# Substitutions in an antibody Fv directed at a cupin barrel protein

A histidine, set in a loop between an aspartate and an arginine, is the most distinctive residue of the site considered here. The target is a Cupin 2 conserved barrel domain-containing protein from Actinomycetes, and the binder is an antibody Fv. All structures and binding outcomes described here come from computational prediction, not from measurement.

Target sequence: MEFFNIIDAAPPAQPDKPRPAVKRLLQGDGANLIVFTFSPGHCLPDHRAAHPITVCSLKGEILFSCGDETVTLSPGSVVHLREHITHRVDYPADAEGEAVMLLTMLTGERH

Starting design: VH: QVQLQESGPGLVKPSQTLSLTCSFSGFSLSTSSFVVGWIRQPSGKGLEWLAYIYSYDKKYYNPSLKSRLTISKDTSKNQVSLKITSVTAADTAVYFCAREEFPEDSYWGQGTLVTVSS VL: DIQMTQSTSSLSASVGDRVTITCRASQRIGLNFAWYQQKPGKAVKLLIYYIDQRASGVPSRFSGSGSGTDYTLTISSLQQEDFATYFCQQYYDYPLTFGQGTKLEIK

The predicted pose of the binder on its target:
Amino acid sequence: MEFFNIIDAAPPAQPDKPRPAVKRLLQGDGANLIVFTFSPGHCLPDHRAAHPITVCSLKGEILFSCGDETVTLSPGSVVHLREHITHRVDYPADAEGEAVMLLTMLTGERH
Amino acid sequence: QVQLQESGPGLVKPSQTLSLTCSFSGFSLSTSSFVVGWIRQPSGKGLEWLAYIYSYDKKYYNPSLKSRLTISKDTSKNQVSLKITSVTAADTAVYFCAREEFPEDSYWGQGTLVTVSS
Amino acid sequence: DIQMTQSTSSLSASVGDRVTITCRASQRIGLNFAWYQQKPGKAVKLLIYYIDQRASGVPSRFSGSGSGTDYTLTISSLQQEDFATYFCQQYYDYPLTFGQGTKLEIK
């Protein structure tokens, strides 16, 4: 059994770096757990994942965009996306404080 | 299918300005969120990152060349350009453009050779 | 600037061999580490991102690993098309930097 508190395990903020801080919590059976700490103005520009994913906010209001649709990931909200679908993540420059986002990559690979 | 093609002068004299253009197909600069960059490789040497431009016009430059570099985009022509001023023989390299679908993919052009010579 | 060092500039191996290529970062860079493949006259190809995740279309014989500041690319059974130069890269901070490359030559 692997147990985590995502907020406690989140990487320290790096507001002066080009990208949100990122840390892998687990390379598990069937899934990888990766956590991001966003500072205001950080983003993940348009990209695709090779695996199905879930994206969940644990802290802060994070914008998730796919095609023409944008949703606000409030803490506790989850988005699921199939593989190879272009998406984008933004944390607004006028946001207050840091945001924490959990990415689960559904790899289906045993380790 | 995203494809990139570099275009450049081939030969440039010392002290002149080197101008490079990256043209895209299979993707539109006017409707996409993107990061596009330039990387160079001197003959027999490693890769050197030069600059990024984001779709929202944020730009980052390698500080080793900083005041000599200008990256820009022209969304109506679907192109990204790089200028390097005051070139020397040290600027002789193959120049690549790349679209980053960071972190999971990176699409590069095949590169264009630029030689700085008298 | 973050220096990426590939201590081996060239390596000879035969088809079918297991090959490892190493890279060291001058400081910790988290997950922001990648491997690239370059063949003469061809577009550079991303192989591995986030230390050990294969990019789209990359064969399963390629794998990555790393801990601390030390990173490894492994080709489990070398194929003829794997003859190329391999570069490591950090994308933790600007300027983005690459290792000097390891040329893999087939005997």

Residues are numbered sequentially along each chain, not by an antibody scheme. The site combines target loop residues, including that histidine, H47, with strand residues such as V22, R24 and I34. Each mutant is built from and compared with the best design so far, called the working design. Initially this is the starting Fv, which cannot be placed reliably on the target.

## 1. Heavy-chain F102L + light-chain L31H

Predicted binding is weaker with heavy-chain F102L + light-chain L31H. The pair removes an aromatic ring from CDR-H3 and makes CDR-L1 more polar. Neither mutant nor parent docks convincingly, so contacts cannot explain the difference.

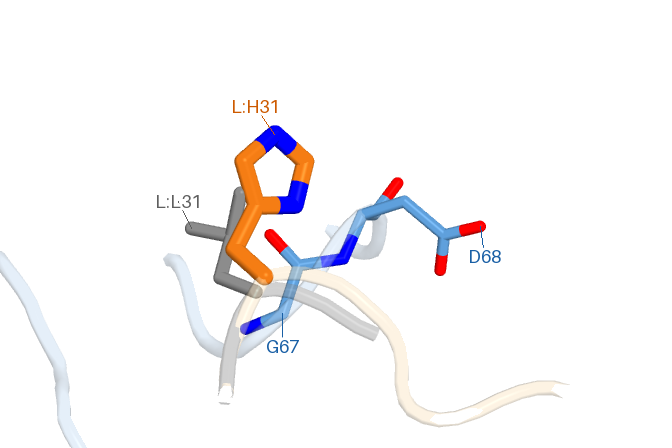
Light-chain L31H near target G67 and D68, with the old binder laid onto the new pose, the old side chain in gray, the new in orange and target residues in blue. The close-ups each come from a single predicted structure, whose polar contacts are dashed; a bond that most other predictions lack is treated as absent in the text.

## 2. Heavy-chain E101N

Heavy-chain E101N outperforms the starting Fv in silico by a wide margin. A defined complex emerges, in which this CDR-H3 asparagine rests against target P45 and D46 and hydrogen-bonds to the D46 backbone. The glutamate may have been repelled by D46, whereas the shorter, neutral amide can approach and donate a hydrogen bond. This mutant becomes the working design.

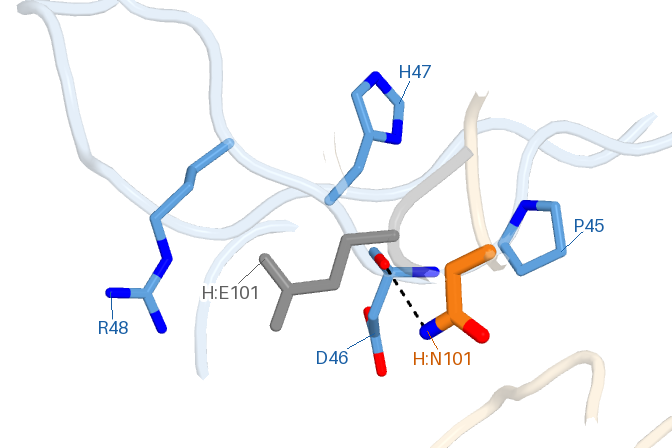
Heavy-chain E101N beside target P45, D46, H47 and R48.

## 3. Heavy-chain F34V

In CDR-H1, heavy-chain F34V is predicted to be highly damaging. The phenylalanine only grazes target P45, yet the mutant has no reliable placement. So slight a contact hardly explains the loss, and the ring may instead support the antibody's own loops.

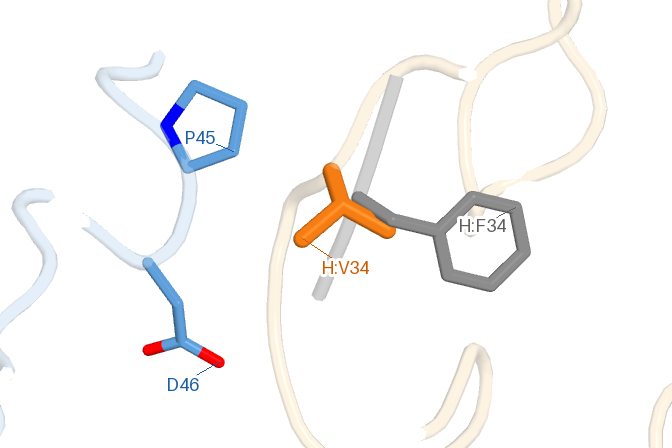
Heavy-chain F34V, overlaid on the earlier pose, with target P45 and D46.

## 4. Heavy-chain S33W

The neighbouring substitution, heavy-chain S33W, is predicted to impair binding severely. The serine lies against target P45 and hydrogen-bonds to both the side chain and backbone of D46. With tryptophan, no convincing complex forms, probably because the bulky ring cannot fit where the small hydroxyl does.

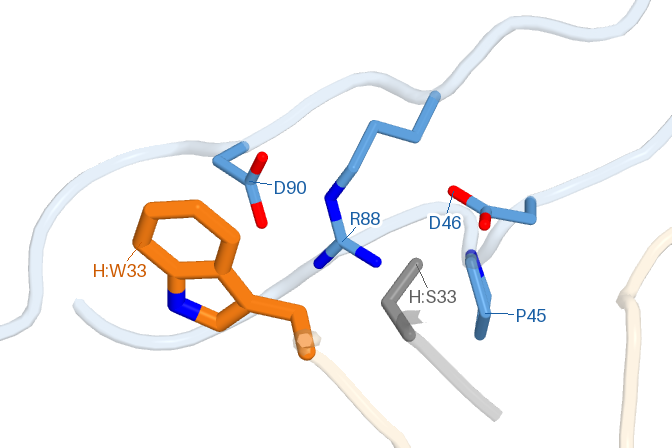
Heavy-chain S33W with target P45, D46, R88 and D90.

## 5. Heavy-chain N101D + light-chain Q53M

Heavy-chain N101D + light-chain Q53M greatly underperforms in silico, and its placement becomes uncertain. Aspartate returns a negative charge beside target D46 and lacks the amide donor, consistent with the explanation offered for glutamate. However, methionine also gives up the CDR-L2 glutamine's hydrogen bond to target N32, so either substitution could be responsible.

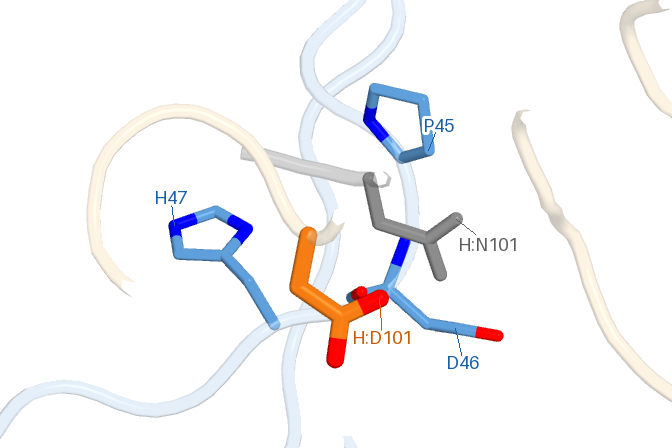
Heavy-chain N101D, overlaid on the earlier pose, with target P45, D46 and H47.

## 6. Heavy-chain V35L + P103Q

Heavy-chain V35L + P103Q is predicted to be tolerated, without clear benefit. In CDR-H1, position 35 exchanges a marginal contact with target P45 for one with R19. In CDR-H3, the proline skims target R19, while the glutamine lies against H47. Nearby, heavy-chain R99 gains a hydrogen bond to the target D46 backbone, but heavy-chain F102 leaves target L44. Gains and losses appear to cancel, and the pair is not kept.

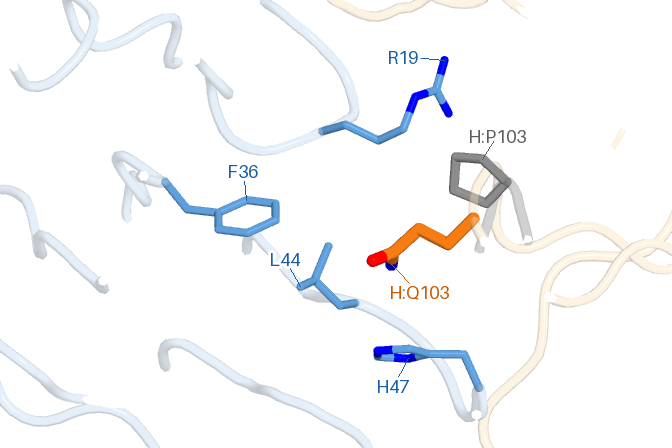
Heavy-chain P103Q with target R19, F36, L44 and H47.

## 7. Heavy-chain Y56M + light-chain D93A

With heavy-chain Y56M + light-chain D93A, predicted binding is much weaker, and no dependable pose remains. The CDR-H2 tyrosine only brushes target G41 and C43, whereas the CDR-L3 aspartate forms a salt bridge with target K17. Losing that charge pair is the likelier cause, although this mutant does not isolate it.

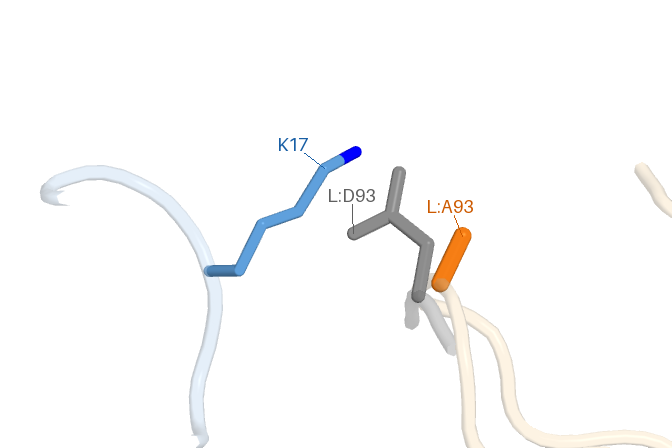
Light-chain D93A with target K17.

## 8. Light-chain Y50F + R54S

Light-chain Y50F + R54S, in CDR-L2, is predicted to impair binding sharply. The tyrosine covers target V22 and I34, but phenylalanine retains only I34. Serine loses the arginine's salt bridge with target E109, and the CDR-H3 contacts also rearrange. Both hydrophobic packing and charge pairing may contribute to the loss.

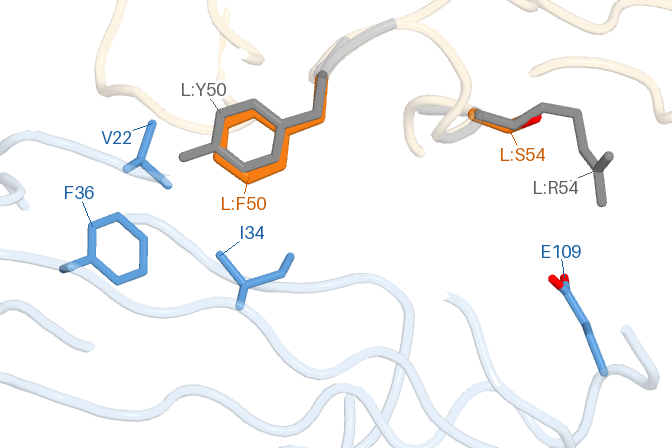
Light-chain Y50F + R54S with target V22, I34, F36 and E109.

## 9. Light-chain L31W + Y92Q

Light-chain L31W + Y92Q underperforms the working design heavily in silico. The CDR-L1 leucine lies along target V22, K23 and R24, while the larger tryptophan loses V22. In CDR-L3, glutamine trades the tyrosine's packing against target K17 for a hydrogen bond to Q14, which apparently cannot compensate for the packing lost across the pair.

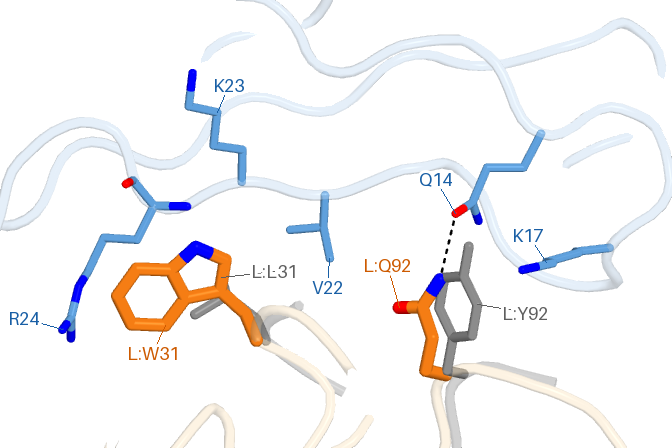
Light-chain L31W + Y92Q with target Q14, K17, V22, K23 and R24.

## 10. Light-chain Y94S

Light-chain Y94S leaves predicted binding essentially unchanged. The CDR-L3 tyrosine rests on target P18, and serine makes no persistent contact. Aromatic rings often pair well with proline, but this contact seems dispensable. The working design keeps its tyrosine.

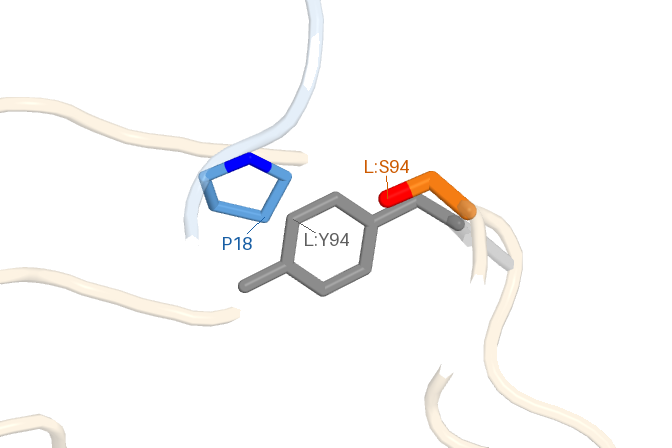
Light-chain Y94S with target P18.

## 11. Light-chain D93E

Light-chain D93E is predicted to be severely damaging. Glutamate preserves the charge that pairs with target K17, yet the Fv no longer docks reliably. Together with the earlier alanine mutant, this suggests that the position needs aspartate's short reach as well as its charge.

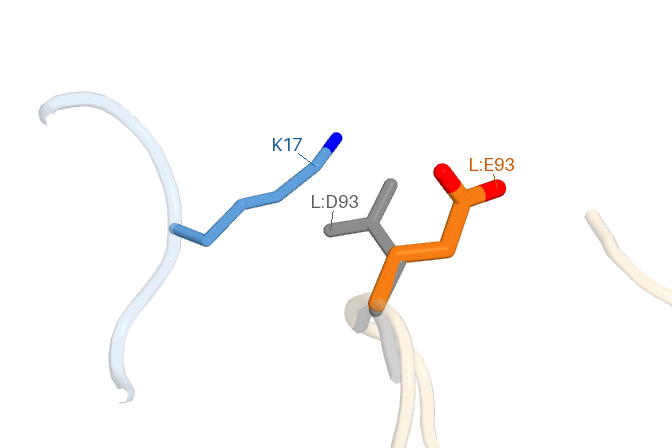
Light-chain D93E, overlaid on the earlier pose, with target K17.

## 12. Light-chain D52G

In silico, light-chain D52G performs about as well as the working design. Glycine gives up a CDR-L2 salt bridge with target R24, but the backbone of light-chain Y50 gains a hydrogen bond to that arginine, which may offset the loss. The substitution is not carried forward.

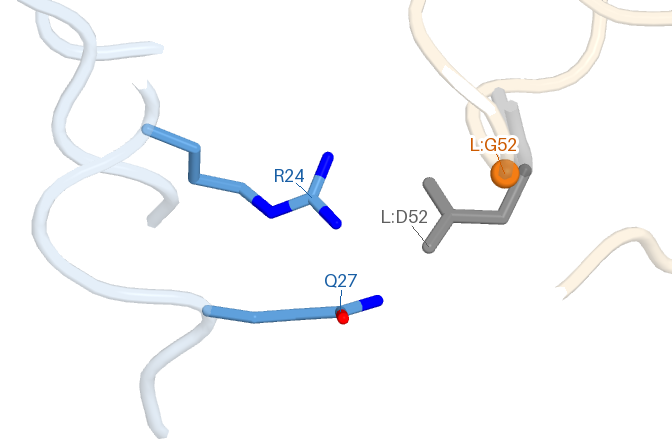
Light-chain D52G with target R24 and Q27.

## 13. Heavy-chain E104A + light-chain N32F

Predicted binding is far weaker for heavy-chain E104A + light-chain N32F, which lacks a well-defined pose. The CDR-H3 glutamate contacts target A49 and hydrogen-bonds to the A50 backbone, a bond that alanine's side chain cannot make. The CDR-L1 asparagine just reaches target V22, where phenylalanine might cause crowding. Their effects cannot be separated.

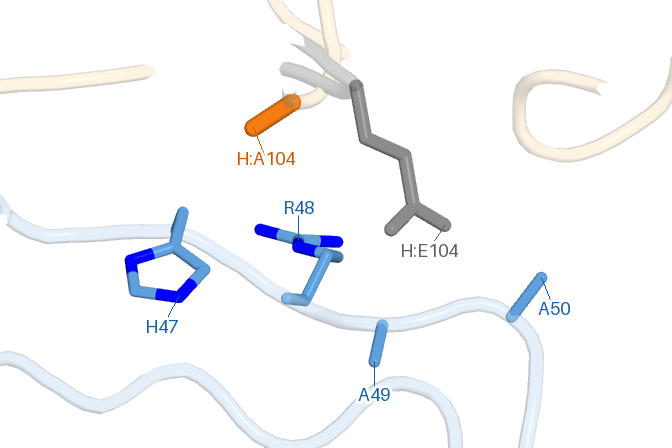
Heavy-chain E104A, overlaid on the earlier pose, with target H47, R48, A49 and A50.

## 14. Heavy-chain S32T + V35P

Heavy-chain S32T + V35P is predicted to impair binding greatly, leaving no trustworthy placement. The original CDR-H1 residues make only glancing contact with target D46 and P45, respectively. Since leucine appears tolerated at position 35, proline may distort the backbone, although threonine's added branch could also matter.

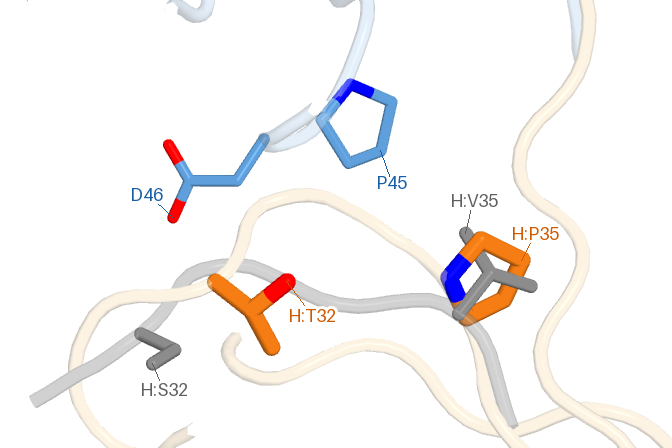
Heavy-chain S32T + V35P, overlaid on the earlier pose, with target P45 and D46.

## 15. Heavy-chain F102T + light-chain Q53E

Predicted binding is stronger with heavy-chain F102T + light-chain Q53E. Threonine keeps the phenylalanine's contacts with target L44 and H47 but loses F36. Glutamate preserves the hydrogen bond to target N32 and adds a salt bridge with R24. Elsewhere, the heavy-chain N101 backbone gains a hydrogen bond to target R19, while heavy-chain E104 loses its bond to target A50. The new charge pair plausibly helps, but neither substitution is tested alone. Both enter the working design.

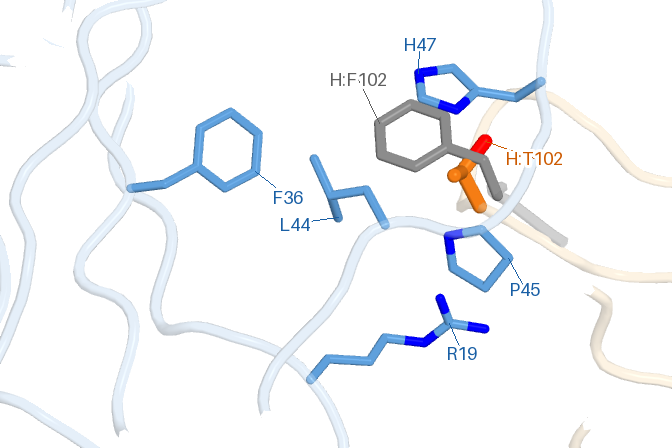
Heavy-chain F102T with target R19, F36, L44, P45 and H47.

## 16. Heavy-chain S32N + E100K

Heavy-chain S32N + E100K underperforms drastically in silico and cannot be placed with confidence. The serine scarcely meets target D46, while the CDR-H3 glutamate hydrogen-bonds through its backbone to target R19. Lysine could in principle keep that bond, but its positive charge may be unfavorable near the arginine. A contribution from the larger asparagine cannot be excluded.

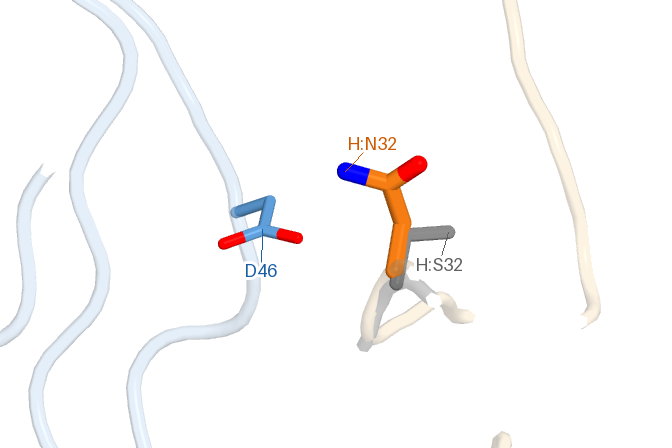
Heavy-chain S32N, overlaid on the earlier pose, with target D46.

## The resulting design and the target's preferences

The best design overall carries heavy-chain E101N + F102T and light-chain Q53E. It far outperforms the starting Fv in silico, although its modelled interface is only moderately confident.

Final design: VH: QVQLQESGPGLVKPSQTLSLTCSFSGFSLSTSSFVVGWIRQPSGKGLEWLAYIYSYDKKYYNPSLKSRLTISKDTSKNQVSLKITSVTAADTAVYFCARENTPEDSYWGQGTLVTVSS VL: DIQMTQSTSSLSASVGDRVTITCRASQRIGLNFAWYQQKPGKAVKLLIYYIDERASGVPSRFSGSGSGTDYTLTISSLQQEDFATYFCQQYYDYPLTFGQGTKLEIK

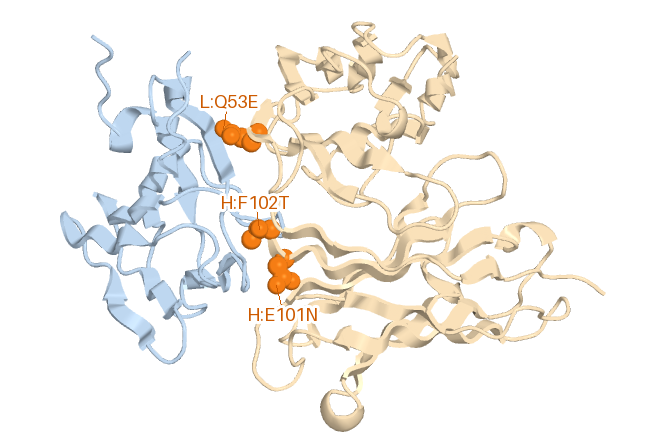
The whole final complex, with the target in pale blue, the binder in pale orange and side chains that differ from the start as orange spheres.

Against target P45 and D46, the predictions favor compact, neutral hydrogen-bonding residues: serine at heavy-chain 33 and, most clearly, asparagine at heavy-chain 101. The CDR-H3 backbone engages target R19, and threonine at heavy-chain 102 suffices to contact target L44 and H47.

On the light chain, they favor acids facing the target's basic residues, with aspartate at 93 for target K17 and probably glutamate at 53 for target R24. Light-chain L31 and Y50 supply hydrophobic packing around target V22, and light-chain Y92 covers target Q14 and K17, although the evidence for these comes from paired substitutions. Light-chain D52 and Y94 each appear replaceable.

The predictions argue against an acid at heavy-chain 101, a bulky ring at heavy-chain 33, shrinking heavy-chain F34 to valine, and lengthening light-chain D93. Less certainly, they also disfavor proline at heavy-chain 35, lysine at heavy-chain 100 and loss of the arginine at light-chain 54.